# Nanobody swaps against a DUF5085 family protein

Target, a DUF5085 family protein: MVGYEQAITEKNVIEYKCIADMDMMNEAFQDFAQTIKDAGYTPVKSIFYANGGEIDQTENIPLQIFVPVAEDYHGKLPENFIYRSYFQIRHLLSVRVKGMTNLDFARGLEKLGQAVLETGDLEDPNTPTFFVFHELNGEIYTDISVGLQRRWED

Starting nanobody, numbered sequentially along the chain: QVQLVESGGGSVQAGGSLRLSCAASGSISSIKYYAWFRQAPGKGREGVAVIGDNPIYFDAVKGRFTISQDNAKNTLYLQMNSLKPEDTAMYYCAADKALFLIPGGWFLDVMDYWGQGTQVTVSS

The two are predicted to dock like this:
């Protein structure tokens, strides 16, 4: 299933930016989650993240990690943590895949690449690839999104 | 505060079954998720199964393990069937208000409350 003109919209989001190798991403997620809890914030949804790297890049990947929290800003966060009262990214082309393994992601990215070609639009190089996880009735789904460049508006 | 106490660990031969229990007490009204984690010798701690409204399982145990809870007794269970030597680990009960999912089908081990663990040993 391909979703056109999708958006990610969240309130009270804490964002962390880092550079990570592919095999260190889970450590980065672990440190992020622990830091958020230690700072006194309460996650209300799972994390989601953005990969700013090139296709097939496995080292020095620009990574952004996000979590919506219950609280308004109430204290300083460590360096490279950013509190946003409102987070939105629009003009996304999205696919939903079942699961959250690297194989599941690869199949989703293949579908996304085909869908981008079918739109006739160019992928926005300034929008990283977003990964958003969902649980529905005991099944895990991943929404994988890329940005499209705005084409000529009517 | 929340206290979690595991029981039911032990040694079994491959193909056998064990049932782990975790008794929860204290200020449990805010807990939304209960989970089992395990740590094999020389490895990091990994999620096994979590239950909130619905159970979620790590792929290696799907179809063999069943997580359940008895709300009347504030007790979490892990039924482990068709045990394999690679299931040998210290098994931990955990609880939290939130659950963190990550790539590769793992659950982060940043839960607020943890038990002391119960050893499961599966011999070939």
């Amino acid at each position: 299933m391909v979703g056109y003109e999708q958006a990610i919209t969240e309130k009270n989001v804490i964002e962390y930016k880092c550079i990570a190798d592919m095999d260190m991403m889970n450590e980065a997620f672990q440190d992020f989650a622990q830091t958020i809890k230690d700072a006194g914030y309460t996650p209300v949804k799972s994390i989601f993240y953005a990969n700013g790297g090139e296709i097939d890049q496995t080292e020095n990947i620009p990574l952004q990690i996000f979590v919506p929290v219950a609280e308004d800003y109430h204290g300083k966060l460590p360096e490279n943590f950013i509190y946003r009262s409102y987070f939105q990214i629009r003009h996304l082309l999205s696919v939903r895949v079942k699961g959250m393994t690297n194989l599941d992601f690869a199949r989703g990215l293949e579908k996304l690449g085909q869908a981008v070609l079918e739109t006739g639009d160019l992928e926005d190089p300034n929008t990283p690839t977003f990964f958003v996880f969902h649980e529905l009735n005991g099944e895990i789904y991943t929404d994988i999104s890329v940005g499209l460049q705005r084409r000529w508006e009517d | 505060q929340v206290q979690l106490v595991e029981s039911g660990g032990g040694s079994v031969q491959a193909g056998g079954s064990l049932r782990l229990s975790c008794a929860a007490s204290g200020s449990i009204s805010s807990i939304k998720y209960y989970a089992w984690f395990r740590q094999a010798p020389g490895k990091g701690r990994e999620g096994v199964a979590v239950i909130g409204d619905n159970p979620i399982y790590f792929d290696a145990v799907k179809g063999r393990f069943t997580i359940s809870q008895d709300n009347a007794k504030n007790t979490l269970y892990l039924q482990m069937n068709s045990l394999k030597p690679e299931d040998t680990a210290m098994y931990y009960c955990a609880a939290d208000k939130a659950l963190f999912l990550i790539p590769g089908g793992w659950f982060l081990d940043v839960m607020d409350y943890w038990g002391q663990g119960t050893q499961v040993t599966v011999s070939s």

Every structure and binding outcome here comes from prediction rather than measurement.

## Candidate 1: D to Y at position 96, G to L at position 104

These swaps in the binder's CDR3 are predicted to weaken binding greatly. Beforehand, D96 forms a salt bridge with target K37, and G104 makes a backbone-to-backbone hydrogen bond with target M100. Afterward, the binder cannot be placed reliably. Tyrosine removes the charge and leucine may crowd a close backbone approach, so either could be responsible. The starting nanobody remains the working design.

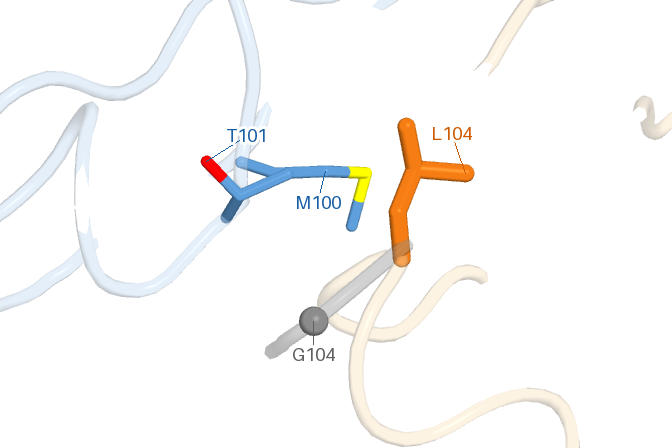
G to L at position 104 near target M100 and T101, with the old side chain gray, the new one orange and target residues blue. Here and below, any dashes link polar atoms that lie close in one sampled model; the description keeps to bonds found in a majority of the models.

## Candidate 2: F to Q at position 100, F to L at position 107

This candidate is predicted to bind better. In CDR3, F100 lies against target A33, K37 and P43, whereas Q100 hydrogen-bonds to the backbone of target K45 and I47 and rests on S46. Binder A98 gains contact with target V44, while binder D109 loses a hydrogen bond to target Q30.

Position 107 has no lasting contact with either side chain. The amide's pairing with exposed backbone is therefore the likelier cause, though neither swap is tested alone. Both enter the working design.

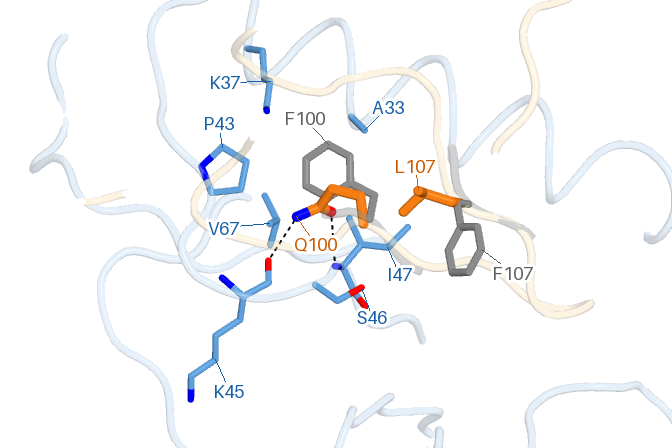
F to Q at position 100 and F to L at position 107, with target A33, K37, P43, K45, S46 and I47.

## Candidate 3: L to W at position 99, L to P at position 101

Together, these CDR3 swaps are predicted to impair binding severely. L99 only grazes target K45 and S46, while W99 reaches target I140, and binder N54 gains target G138. P101 keeps leucine's contact with target M100 but loses I140 and the backbone hydrogen bond to S46. Proline lacks an amide hydrogen and restricts the loop, a plausible cause, though tryptophan's bulk may contribute. Neither is kept.

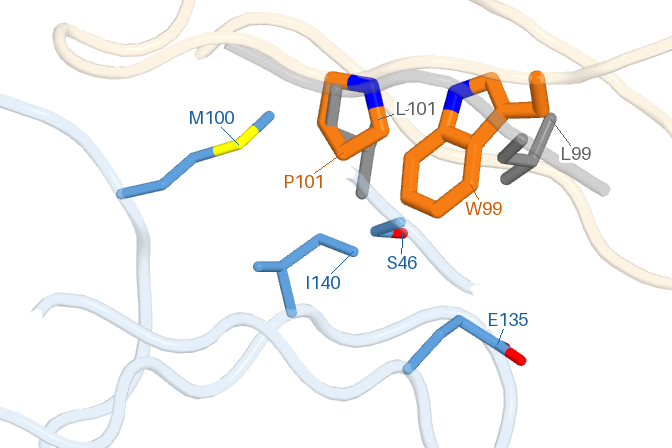
L to W at position 99 and L to P at position 101, with target S46, M100, E135 and I140.

## Candidate 4: D to A at position 109

Predicted binding is about the same. This CDR3 residue hydrogen-bonds to target Q30 through its backbone, which alanine does too, so the acidic side chain seems dispensable here. Binder V110 picks up contact with target K37 without evident benefit. The working design keeps D109.

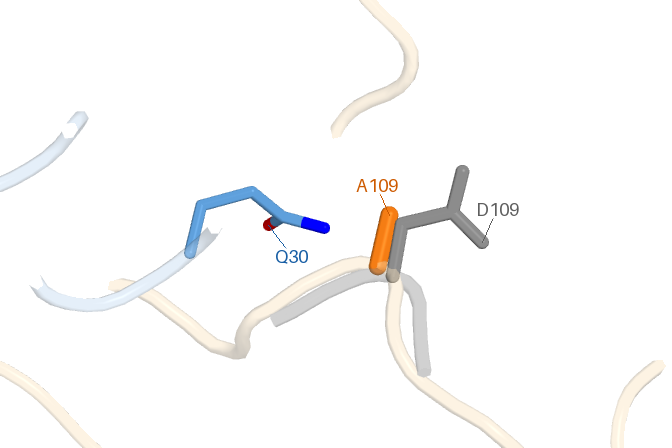
D to A at position 109, beside target Q30.

## Candidate 5: N to L at position 54, Q to N at position 100

The pair is predicted to weaken binding. In CDR2, position 54 sits against target N137 either way. In CDR3, N100 merely brushes target K45, S46 and I47, losing glutamine's hydrogen bonds, although binder L99 gains target E135. Asparagine is one methylene shorter and probably cannot reach the target backbone, but a cost from L54 is not excluded. Both are dropped.

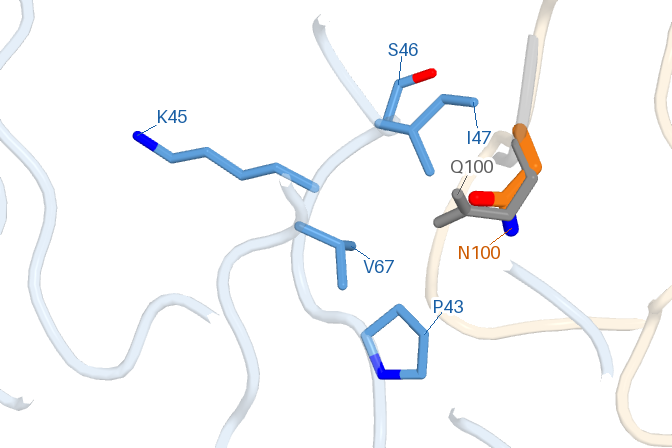
Q to N at position 100, with target P43, K45, S46, I47 and V67.

## Candidate 6: L to M at position 101, D to S at position 109

These CDR3 swaps leave predicted binding essentially unchanged. M101 retains the backbone hydrogen bond to target S46 and contact with I140, trading target M100 for F133 and H134. S109 loses the backbone bond to target Q30, and binder I56 leaves target I140. Another flexible hydrophobic residue appears acceptable at 101, though gains and losses may cancel. The working design stays as it is.

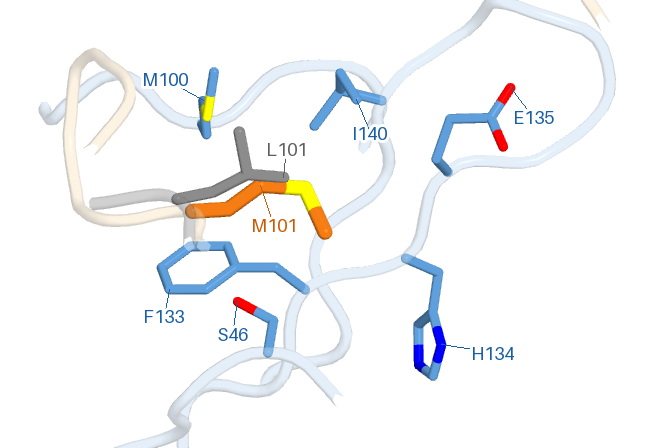
L to M at position 101, among target S46, M100, F133, H134 and I140.

## Candidate 7: L to E at position 99

With this single CDR3 swap, the nanobody is predicted to bind far worse. Leucine makes only glancing contact with target K45 and S46, yet glutamate leaves no dependable bound arrangement. The contacts do not explain so large an effect; perhaps the charge is poorly accommodated or leucine helps shape the loop. L99 stays.

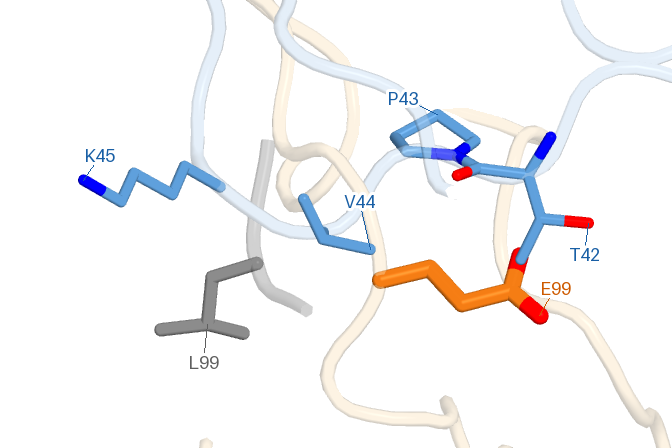
L to E at position 99, laid onto the earlier design's pose, with target T42, P43, V44 and K45.

## Candidate 8: L to Q at position 108

The swap is predicted to impair binding. L108 in CDR3 leans on target F29 and Q30, whereas glutamine finds no steady partner, and binder D109 loses its backbone bond to Q30. New contacts from binder L101 to target F133 and binder L107 to target Q30 apparently do not compensate. The aromatic ring of target F29 probably prefers a nonpolar neighbor. L108 is retained.

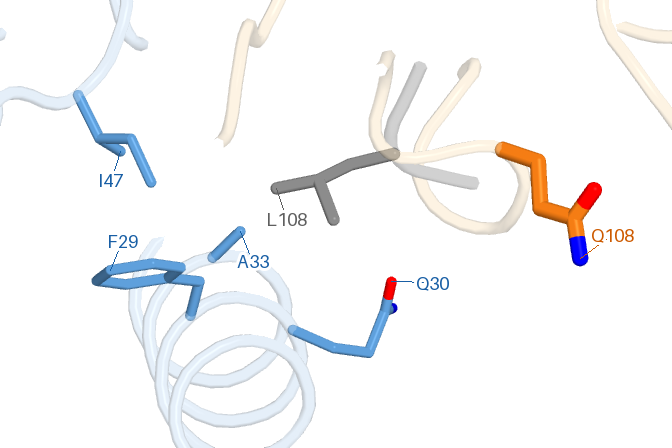
L to Q at position 108, with target F29, Q30, A33 and I47.

## Candidate 9: A to S at position 98

This candidate is predicted to bind about as well as the working design. A98 in CDR3 rests against target V44 and K45, while serine instead hydrogen-bonds to the backbone of target P43. The new bond may only repay the lost packing and the cost of taking a hydroxyl out of water. The swap is not carried forward.

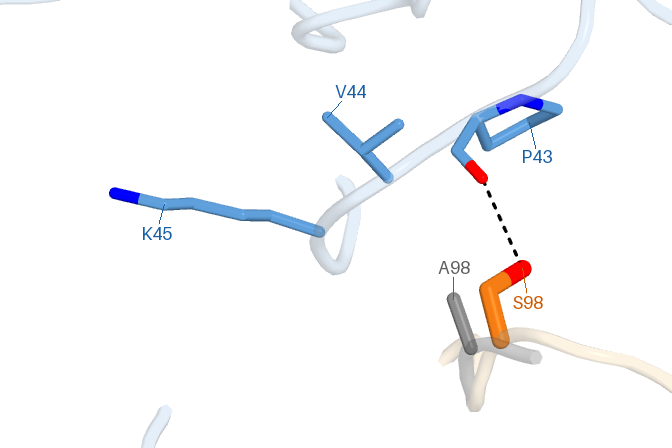
A to S at position 98, beside target P43, V44 and K45.

## Candidate 10: P to G at position 103, V to T at position 110

Binding is predicted to weaken sharply with these CDR3 swaps. P103 nestles among target F29, Y49, F105 and F133, with a backbone hydrogen bond to N26, and binder V110 meets target A33 and Q34. The variant has no convincing placement. Glycine gives up both the ring that fills this aromatic pocket and its rigidity, a likely cause, though threonine's share is not isolated. Neither swap is adopted.

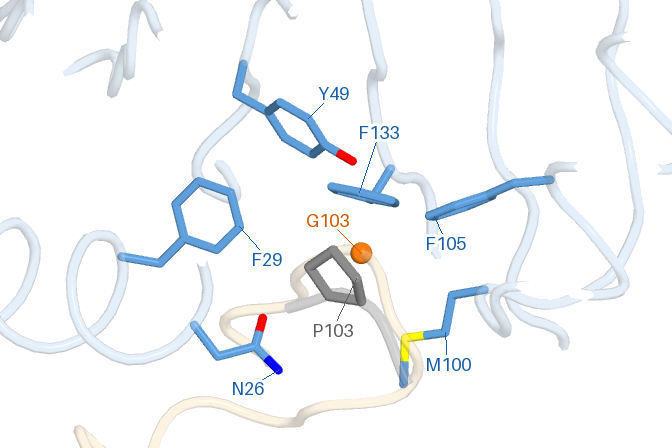
P to G at position 103, with target N26, F29, Y49, F105 and F133.

## Candidate 11: Y to Q at position 33, V to T at position 110

This combination is predicted to bind much worse. Y33 in CDR1 only skims target E135, and binder V110 lies on the target helix at A33 and Q34. After the swaps, no reliable complex emerges. Tyrosine might support the binder's loops, but the contacts cannot assign the loss to either position. The working design is unchanged.

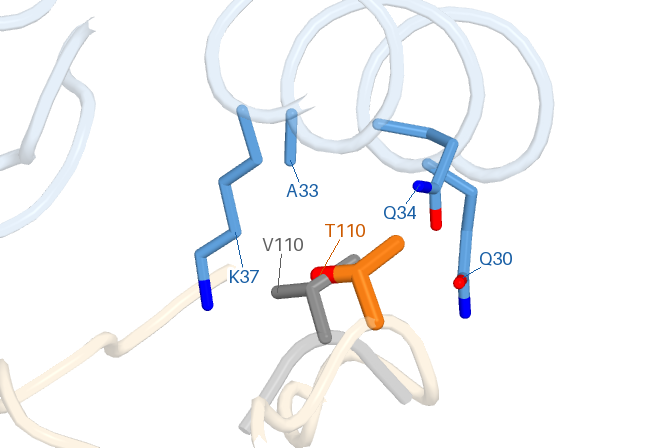
V to T at position 110, with target Q30, A33, Q34 and K37.

## Candidate 12: V to K at position 110

On its own, this CDR3 swap is predicted to impair binding heavily. Valine fits against target A33 and Q34, but with lysine the binder's position becomes uncertain. A long, positive side chain may be too large for this spot or be repelled by nearby target K37. Lysine is discarded.

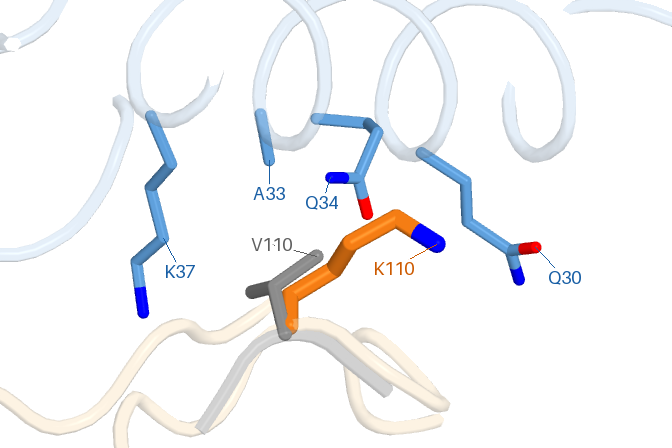
V to K at position 110, near target Q30, A33, Q34 and K37.

## Candidate 13: L to K at position 99, P to N at position 103

These CDR3 swaps are predicted to weaken binding drastically. L99 lightly touches target K45 and S46, and binder P103 occupies the aromatic pocket; the variant yields no trustworthy pose. Polar asparagine probably suits those rings poorly, and lysine again puts a charge at 99. Either could suffice, and neither is kept.

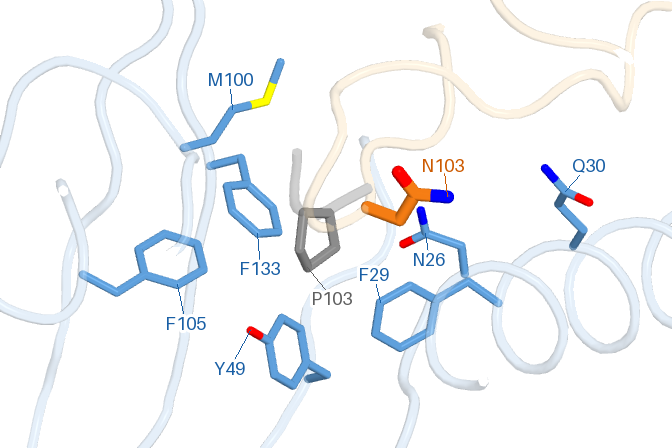
P to N at position 103, with target N26, F29, Y49, F105 and F133.

## Candidate 14: I to A at position 102

The swap is predicted to improve binding. Like isoleucine, alanine at this CDR3 position contacts target N26 and F29, while binder I56 loses target I140. The contacts offer no clear reason for the gain, though a smaller side chain may let the loop settle more easily against the helix. A102 joins the working design.

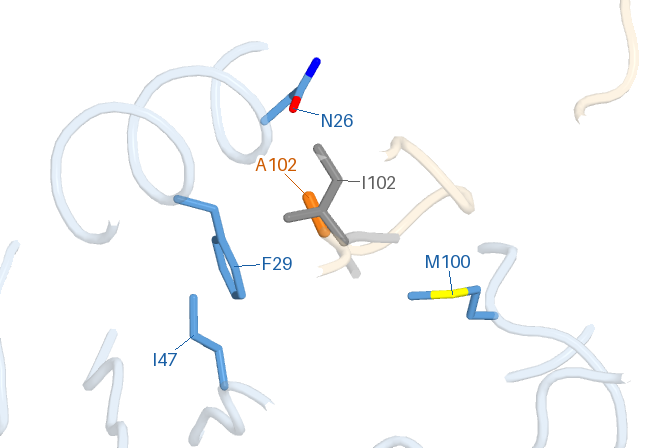
I to A at position 102, with target N26, F29, I47 and M100.

## Candidate 15: A to V at position 98, V to T at position 110

This CDR3 pair is predicted to strengthen binding. In the working design, A98 hardly reaches target P43, whereas V98 lies against target P43, V44 and K45. T110 keeps valine's contacts with target A33 and Q34 but loses a backbone hydrogen bond to K37. Binder I56 regains target I140, and target Q30 gains a hydrogen bond from binder D109 while losing contact with binder L108.

Fuller packing at 98 may drive the gain, but neither swap is isolated. Threonine's acceptance here suggests that its partner swaps drove the losses in candidates 10 and 11, although the background differs. Both swaps are kept.

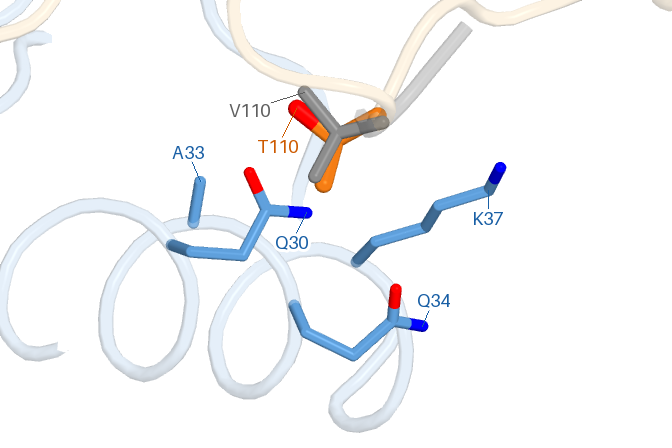
V to T at position 110, alongside target Q30, A33, Q34 and K37.

## The resulting design

Candidate 15 is the best overall and is predicted to bind far better than the start, with a confidently modelled interface. Its new residues are V98, Q100, A102, L107 and T110.

Final sequence: QVQLVESGGGSVQAGGSLRLSCAASGSISSIKYYAWFRQAPGKGREGVAVIGDNPIYFDAVKGRFTISQDNAKNTLYLQMNSLKPEDTAMYYCAADKVLQLAPGGWLLDTMDYWGQGTQVTVSS

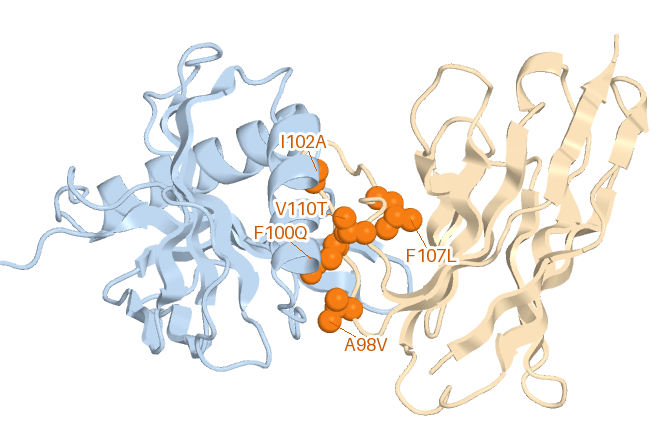
The whole final complex, with the target pale blue, the binder pale orange and side chains that differ from the start as orange spheres.

## What this target wants

The predictions favor an interface carried by CDR3. Binder P103 sits against target M25, F29, Y49 and F105, with a small A102 and a nonpolar L108 also covering F29. Glutamine at binder position 100 has the reach to hydrogen-bond to the backbone of target K45 and I47, and binder G104 pairs with the backbone of target M100. Leucine, or apparently methionine, suits position 101, and valine at 98 does well together with a compact threonine at 110. Outside CDR3, binder Y33 hydrogen-bonds to target E135, while binder N54 and I56 cover target N137, G138 and I140.

Single swaps argue against glutamate at 99, glutamine at 108 and lysine at 110. With less certainty, because the swaps come in pairs, the predictions also disfavor shortening Q100, placing proline at 101, and replacing binder Y33, D96, P103 or G104.